A binder for this site on a Bacillus sulfurtransferase faced a mixed chemical problem. The surface combined greasy side chains, which favor burial, with positively charged residues and exposed backbone groups, which need polar partners once water is displaced. All structures and outcomes described here were computed, and none was measured.

The target sequence was: MLGILVKRYIPVLNVAYISLEQVRKMESVVVDVRNYTESHSDNTSRIICIPYAYLKRYYHEIPNKPLHLIVHNKVDRNLSVRFLRKKGFHIQSYSLYLDGKKAQKEFK

The starting design, a helical minibinder of 84 residues, was: NILNMSKEELEEKLEFAANGPESNEYEYMAYALAFGIKVGEIEEVKELIEEIEEQLKFMPEEKARPYREMLEEFKKEIEKILSQ

Structure prediction before any mutation:
Amino acid sequence: MLGILVKRYIPVLNVAYISLEQVRKMESVVVDVRNYTESHSDNTSRIICIPYAYLKRYYHEIPNKPLHLIVHNKVDRNLSVRFLRKKGFHIQSYSLYLDGKKAQKEFK
Amino acid sequence: NILNMSKEELEEKLEFAANGPESNEYEYMAYALAFGIKVGEIEEVKELIEEIEEQLKFMPEEKARPYREMLEEFKKEIEKILSQ
């Protein structure tokens, strides 16, 4: 597991912090990587829920469009952005939310 | 000198920055690179420096320049360590 510590902390660049309120008027696809109380996207919302641990298995379900990520903290941001960039995704922005259901409620 | 900070001091700074929405990303990166060197993950730090350099290409030069200067300082430190 060498290298896991630095990948957690060394930040990614060119990913703006934006609240979900601000994202509503953008054409971004929203991906929530915090938890998996709903392990797949809710088809009635713009939020696709794929916890970070499951991104390797389910990233193919993410549309090839600019992404906005919902993460617990910047460590999850760093890890998720690095993984998704390696798969060819463009990540424009992110939000920090600790409550897994709060962001989904406010977004709708 | 950030390279004289202990592993524990660096980790404390990193955990604080990781859990806040308004961290200074420049300082966060400096602490993270120093931490990686302090814990001995030198090859991974080198790889991540290359990733950061690629990211800097998509940034206005006046914003990128401080990061480039920081990376050069860390590259010099890494070369010194590896030459010992």
């Amino acid at each position: 597991m060498l290298g896991i510590l630095v990948k957690r902390y060394i930040p990614v660049l060119n990913v703006a912090y934006i609240s979900l309120e601000q994202v509503r008027k953008m054409e971004s696809v929203v991906v929530d990587v915090r938890n998996y109380t709903e392990s797949h996207s809710d088809n009635t919302s713009r939020i696709i829920c794929i916890p970070y641990a499951y991104l390797k298995r389910y990233y193919h379900e993410i549309p090839n469009k600019p992404l906005h990520l919902i993460v617990h903290n910047k460590v999850d941001r760093n890890l998720s952005v690095r993984f998704l960039r390696k798969k060819g995704f463009h990540i424009q922005s992110y939000s920090l939310y600790l409550d897994g259901k709060k962001a989904q409620k406010e977004f709708k | 000198n950030i390279l004289n900070m202990s592993k524990e001091e660096l980790e404390e700074k990193l955990e604080f920055a990781a859990n806040g929405p308004e961290s200074n990303e420049y300082e966060y990166m400096a602490y993270a690179l120093a931490f990686g060197i302090k814990v001995g993950e030198i090859e991974e730090v080198k790889e991540l420096i290359e990733e950061i350099e690629e990211q800097l290409k998509f940034m206005p030069e006046e914003k990128a320049r401080p990061y480039r200067e920081m990376l050069e300082e860390f590259k010099k430190e890494i070369e010194k360590i590896l030459s010992q």

Each round mutated the working design, meaning the best design up to that point. Residues belong to the binder unless marked as the target's.

Round 1 changed asparagine 19 to glutamine and glutamine 55 to lysine, and the complex was predicted to be less tight than the starting one. In helix 3, Gln55 had hydrogen-bonded to the backbone of target Leu13. Lys55 lost that bond and placed a positive charge near target Arg85, a plausible penalty. Position 19, in helix 1, merely exchanged one glancing contact for another.

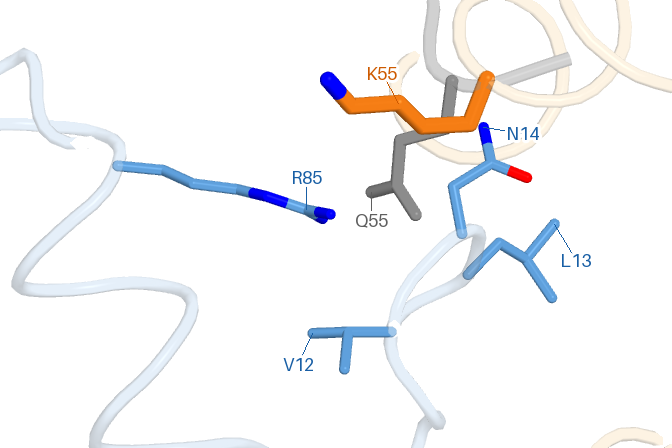
Glutamine 55 (gray, old) to lysine (orange, new), with target Val12, Leu13, Asn14 and Arg85 in blue. Here and below, any dashes link polar atoms that lie close in one sampled model; the discussion ignores those that don't recur across predictions.

In round 2, as a result of tyrosine 28 to arginine and glycine 36 to serine, much predicted affinity was lost. In helix 2, Tyr28 had rested against target Pro11 and Lys74, while Gly36 grazed target Val6. The variant could not be placed reliably on the target, so repulsion between Arg28 and the basic surface remained only a guess.

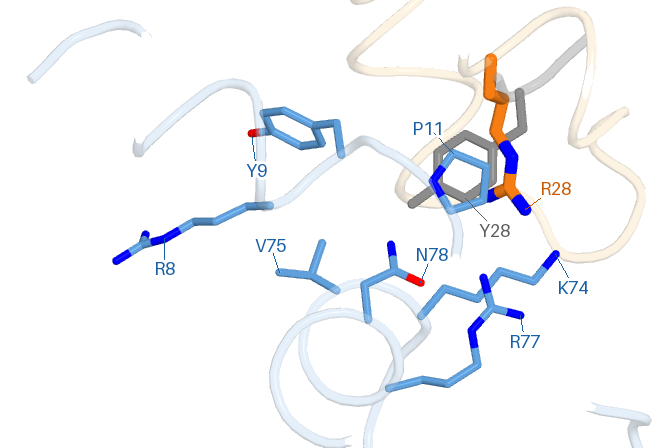
Tyrosine 28 to arginine, with target Tyr9, Pro11, Lys74 and Arg77.

With the working design as the baseline, glutamate 11 to methionine raised predicted affinity in round 3. Glu11, in helix 1, had hardly reached target Tyr9, whereas Met11 lay against it. A flexible nonpolar chain probably suited the aromatic ring better, although Glu15 and Phe35 stopped packing there. Met11 was carried forward.

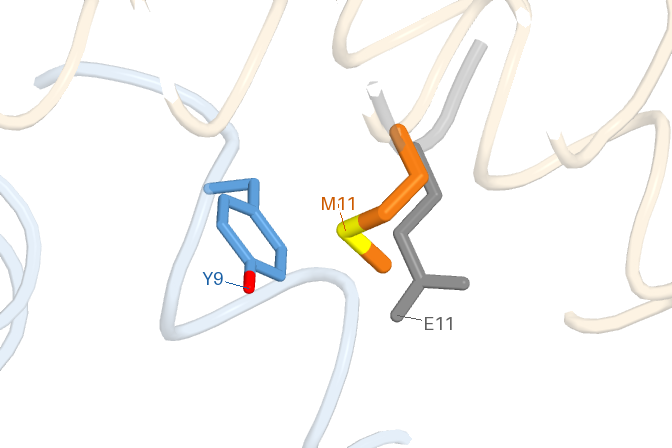
Glutamate 11 to methionine, with target Tyr9.

Adding methionine 59 to arginine in round 4 was expected to make binding about the same. This loop residue traded packing against target Leu13 for a hydrogen bond to target Asn14. Gln55 gained contacts, while Glu25 lost its salt bridges to target Lys74 and Arg77. Gains and losses may have cancelled, and Met59 stayed.

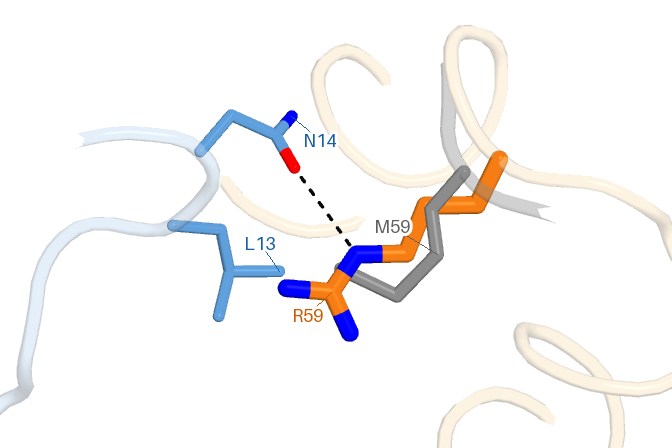
Methionine 59 to arginine, with target Leu13 and Asn14.

According to the structural model, phenylalanine 16 to tyrosine with tyrosine 28 to asparagine increased binding in round 5. Neither residue at position 16, in helix 1, held a lasting target contact. Asn28 gave up the ring's packing and only brushed target Pro11, against which Glu25 now settled. These contacts did not readily explain the gain. Both mutations joined the working design.

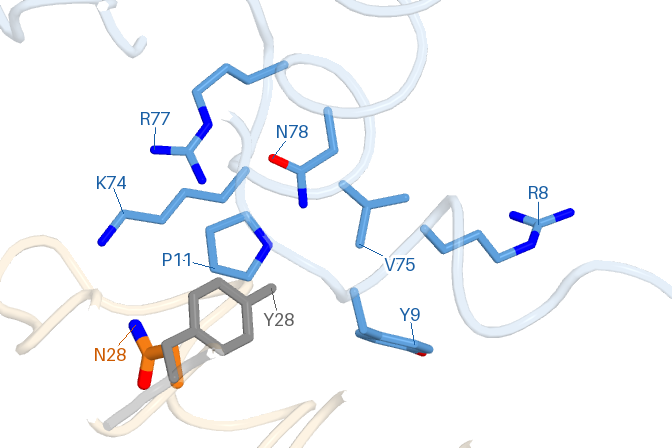
Tyrosine 28 to asparagine, with target Tyr9, Pro11, Lys74 and Arg77.

Round 6 changed methionine 11 to tryptophan and glutamate 15 to tryptophan, and the modelled complex was far less tight than the working design's. Trp11 still met target Tyr9, but Trp15 found no stable partner. Ala18 moved onto that tyrosine and lost its backbone-to-backbone hydrogen bond with target Lys74, suggesting that the added bulk disturbed the seating of helix 1.

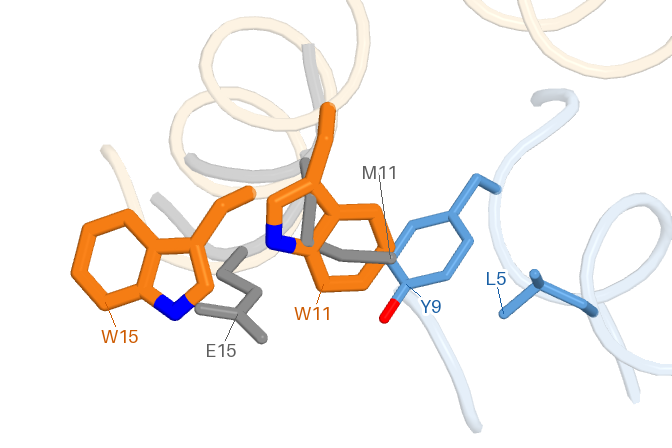
Methionine 11 and glutamate 15 to tryptophan, with target Leu5 and Tyr9.

In round 7, methionine 29 to tryptophan and glutamate 44 to valine brought a large loss of computed affinity. In helix 2, Met29 had covered target Pro11 and Leu13; Trp29 met target Ile10 and Leu13 instead. Val44, in helix 3, lay against target Gly3. The binder shifted, perhaps to accommodate the larger ring, and helix 1 lost packing against target Tyr9 and its backbone bond to target Lys74.

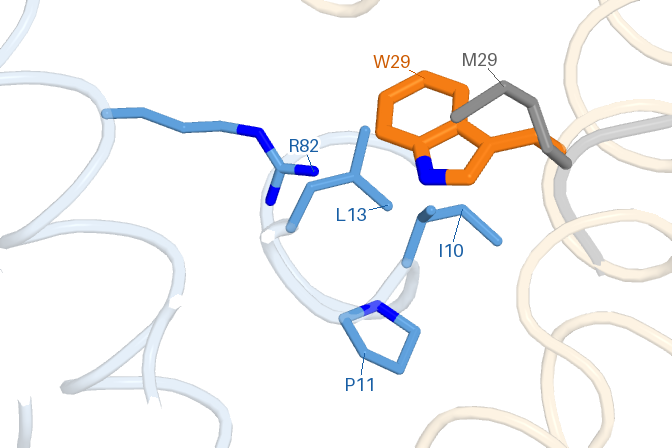
Methionine 29 to tryptophan, with the old binder overlaid on the new pose beside target Ile10, Pro11, Leu13 and Arg82.

Relative to the working design, glutamate 41 to methionine with glutamate 44 to phenylalanine lowered predicted affinity in round 8. Loop residue Glu41 had nestled against target Gly3, Leu5 and Val6, hydrogen-bonding to the valine's backbone. Carboxylates suit the free backbone NH groups at the start of a helix, and methionine cannot serve as well. Met41 lost those contacts, Phe44 found target Leu2, and the binder sat differently.

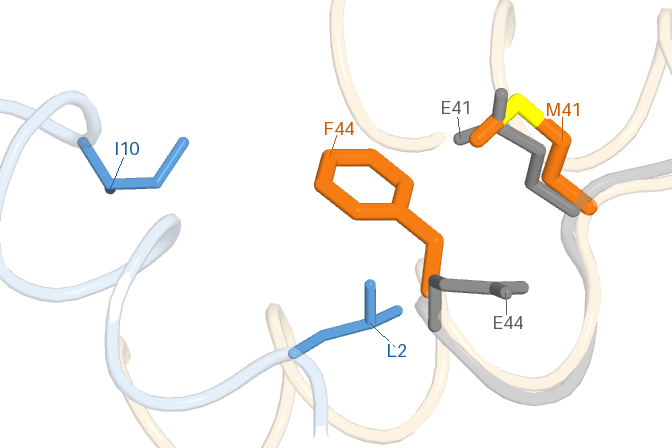
Glutamate 41 to methionine and glutamate 44 to phenylalanine, with the old binder overlaid on the new pose beside target Leu2 and Ile10.

Introducing glutamate 25 to glutamine and glutamate 41 to tryptophan in round 9 was expected to make binding much weaker. Gln25, in helix 2, stayed against target Pro11 but lost the salt bridge to target Arg77. Trp41 covered target Leu2, Gly3 and Val6 without the backbone bond, and Ala18 and Ser23 lost their bonds to target Lys74. Packing apparently could not replace these polar interactions.

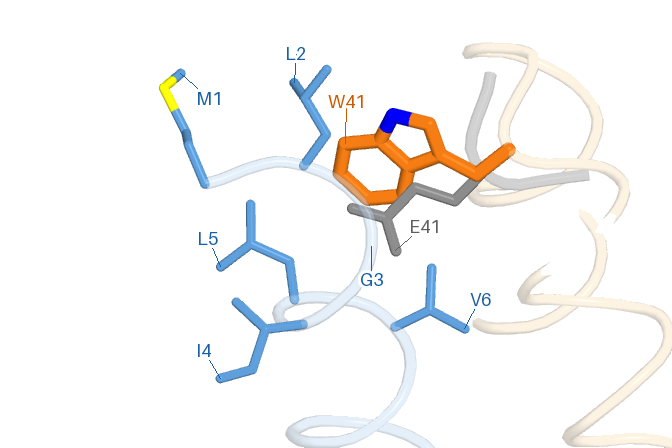
Glutamate 41 to tryptophan, with target Leu2, Gly3, Leu5 and Val6.

In the model for round 10, methionine 11 to glutamate with asparagine 19 to glutamine left binding essentially unaffected. Position 11 withdrew from target Tyr9, but Phe35 returned to it, and Pro21 met target Leu96, which Gln19 also grazed. These contacts may have offset the loss of the methionine. The working design kept Met11 and Asn19.

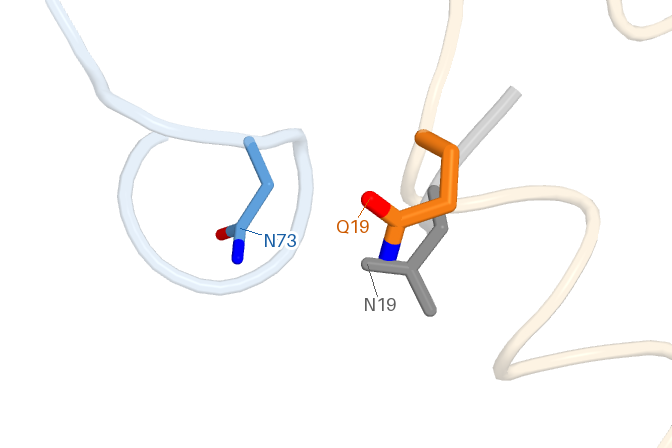
Asparagine 19 to glutamine, with target Asn73.

Round 11 changed asparagine 28 to methionine, and the complex was predicted to be far less tight. Met28 added packing against target Tyr9 and Pro11, yet the bonds from Ala18 to target Lys74 and from Glu41 to target Val6 disappeared. A local gain seemingly came at the expense of the wider fit. Size alone was an unlikely cause, since both bonds had coexisted with the larger Tyr28.

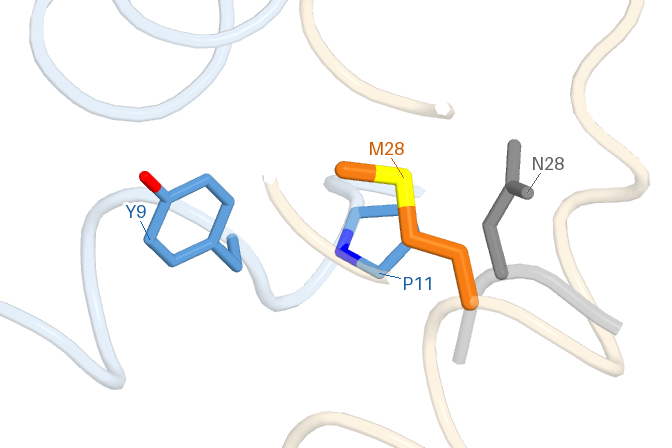
Asparagine 28 to methionine, with target Tyr9 and Pro11.

As a result of glutamate 25 to tyrosine in round 12, predicted affinity fell steeply. Tyr25 kept the contact with target Pro11 but could not form a salt bridge with target Arg77. Target Lys74 also exchanged its bonds with Ala18 and Ser23 for bonds to the backbones of Ala17 and Pro21. This single mutation suggested that an acid suited the basic patch better than a bulky neutral ring.

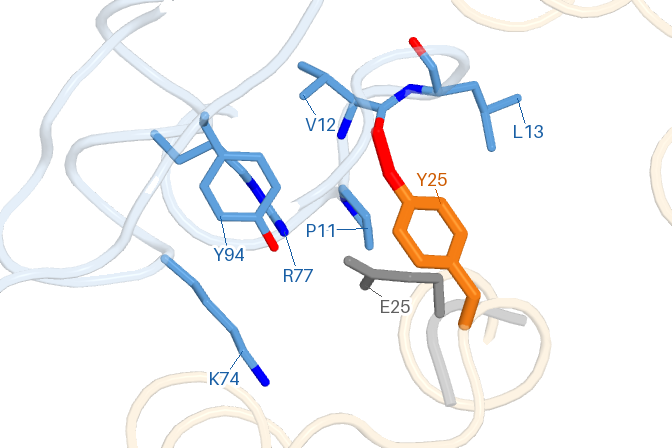
Glutamate 25 to tyrosine, with target Pro11, Lys74, Arg77 and Tyr94.

In round 13, alanine 18 to glycine with asparagine 19 to glutamine kept computed affinity near the working design's baseline. Gly18 lost the backbone bond to target Lys74, but Gln19 bonded to that residue's backbone, possibly standing in for it. Neither mutation was retained.

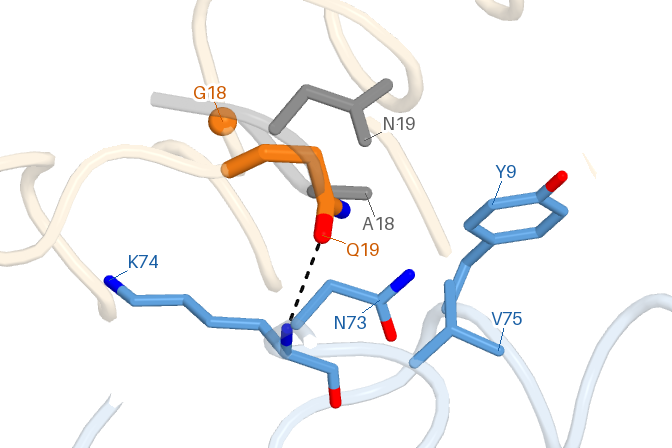
Alanine 18 to glycine and asparagine 19 to glutamine, with target Tyr9, Asn73, Lys74 and Val75.

Adding asparagine 19 to histidine and tyrosine 67 to threonine in round 14 was expected to make binding far weaker. His19, like the asparagine, only skimmed target Asn73. Tyr67 had reached from helix 4 to target Leu13, which the short threonine failed to do, and Gln55 lost its bond to that leucine's backbone. Uncovering the leucine was the likelier cause, though the mutations were not separated.

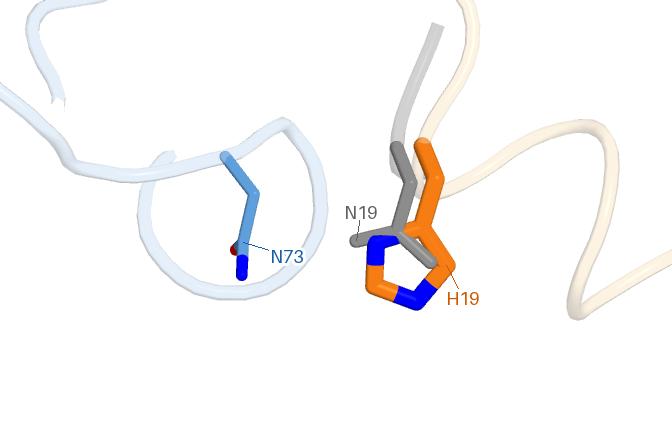
Asparagine 19 to histidine, with target Asn73.

According to the model, alanine 17 to glutamine with glutamine 55 to methionine greatly decreased binding in round 15. In helix 1, the Gln17 backbone gained a bond to target Lys74. Met55 lay against target Val12 and Leu13 but lost the hydrogen bond to the leucine's backbone, and Glu41 lost its bond to target Val6. Leaving those backbone groups unpaired may have outweighed the gains.

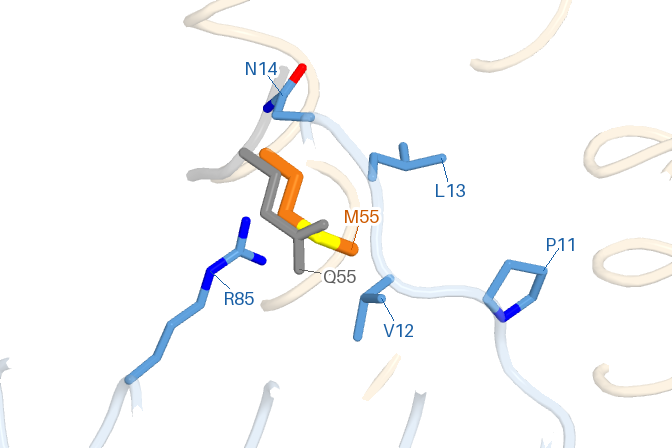
Glutamine 55 to methionine, with target Val12, Leu13, Asn14 and Arg85.

Round 16 changed proline 21 to lysine and glutamate 25 to valine, and the modelled complex was less tight than the working design's. Loop residue Pro21 had leaned on target Phe107, whereas Lys21 only grazed target Lys74. Val25 retained target Pro11 but lost the salt bridge to target Arg77, and Ala18 and Gln55 each lost a bond to target backbone. A more positive binder surface probably suited this basic region poorly.

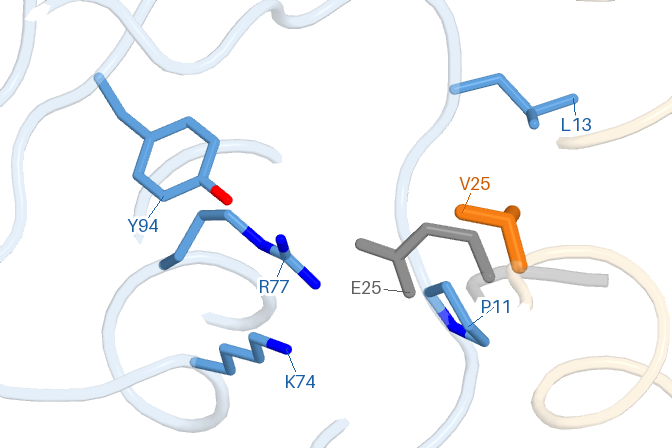
Glutamate 25 to valine, with target Pro11, Leu13, Lys74 and Arg77.

In round 17, as a result of glycine 20 to histidine and leucine 33 to isoleucine, predicted affinity was gained. Loop residue Gly20 had scarcely met target Lys74, while His20 bonded to it through its own backbone. Ile33, in helix 2, kept the leucine's contact with target Ile10. Pro21 now lay against target Leu96 and Val45 against target Val6, suggesting a better overall fit that could not be credited to either mutation alone. Both were kept.

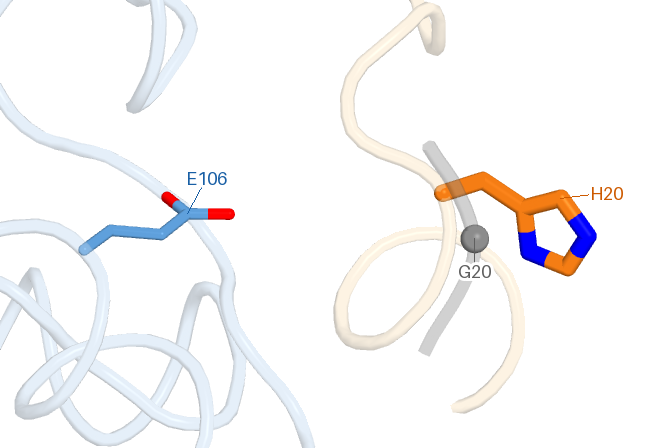
Glycine 20 to histidine, with target Glu106.

This variant was the best overall and was predicted to bind far better than the start. It carried Met11, Tyr16, His20, Asn28 and Ile33, and its sequence was: NILNMSKEELMEKLEYAANHPESNEYENMAYAIAFGIKVGEIEEVKELIEEIEEQLKFMPEEKARPYREMLEEFKKEIEKILSQ

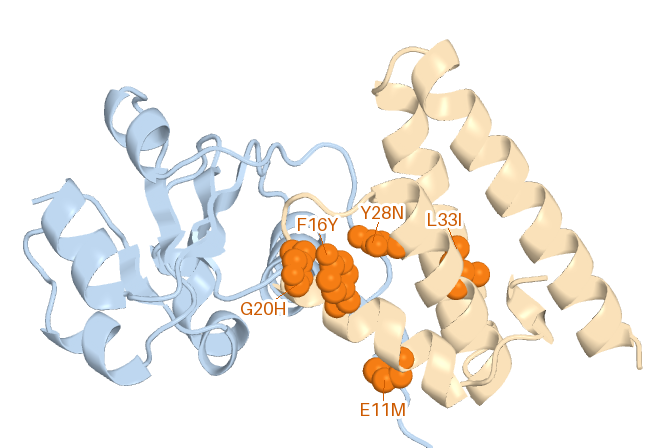
The whole final complex, with the target pale blue, the binder pale orange and side chains that differ from the start as orange spheres.

The predictions favored a broad nonpolar surface along the target's stretch from Leu5 to Leu13. Met11, Leu14 and Ala32 covered target Tyr9; Ala32, Ile33, Leu48 and Ile52 surrounded target Ile10; and Met29, Leu56, Met59 and Tyr67 enclosed target Leu13. Phe35 and Val45 extended this surface to target Leu5 and Val6. Several of these positions were never varied, so their importance was inferred from contacts alone.

Around that surface, the predictions favored matched polar groups: acids at 25 and 51 facing target Lys74, Arg77 and Arg82, glutamate at 41 for the backbone of target Leu5 and Val6, and glutamine at 55 beside target Asn14 and Arg85. They also favored hydrogen bonds, mostly through backbone, from positions 18 to 23 to target Lys74. They disfavored methionine in place of asparagine at 28, and variants that removed the acid at 25 or 41, put lysine or methionine at 55, shortened Tyr67 or added tryptophans at the interface, although most of that evidence came from paired mutations.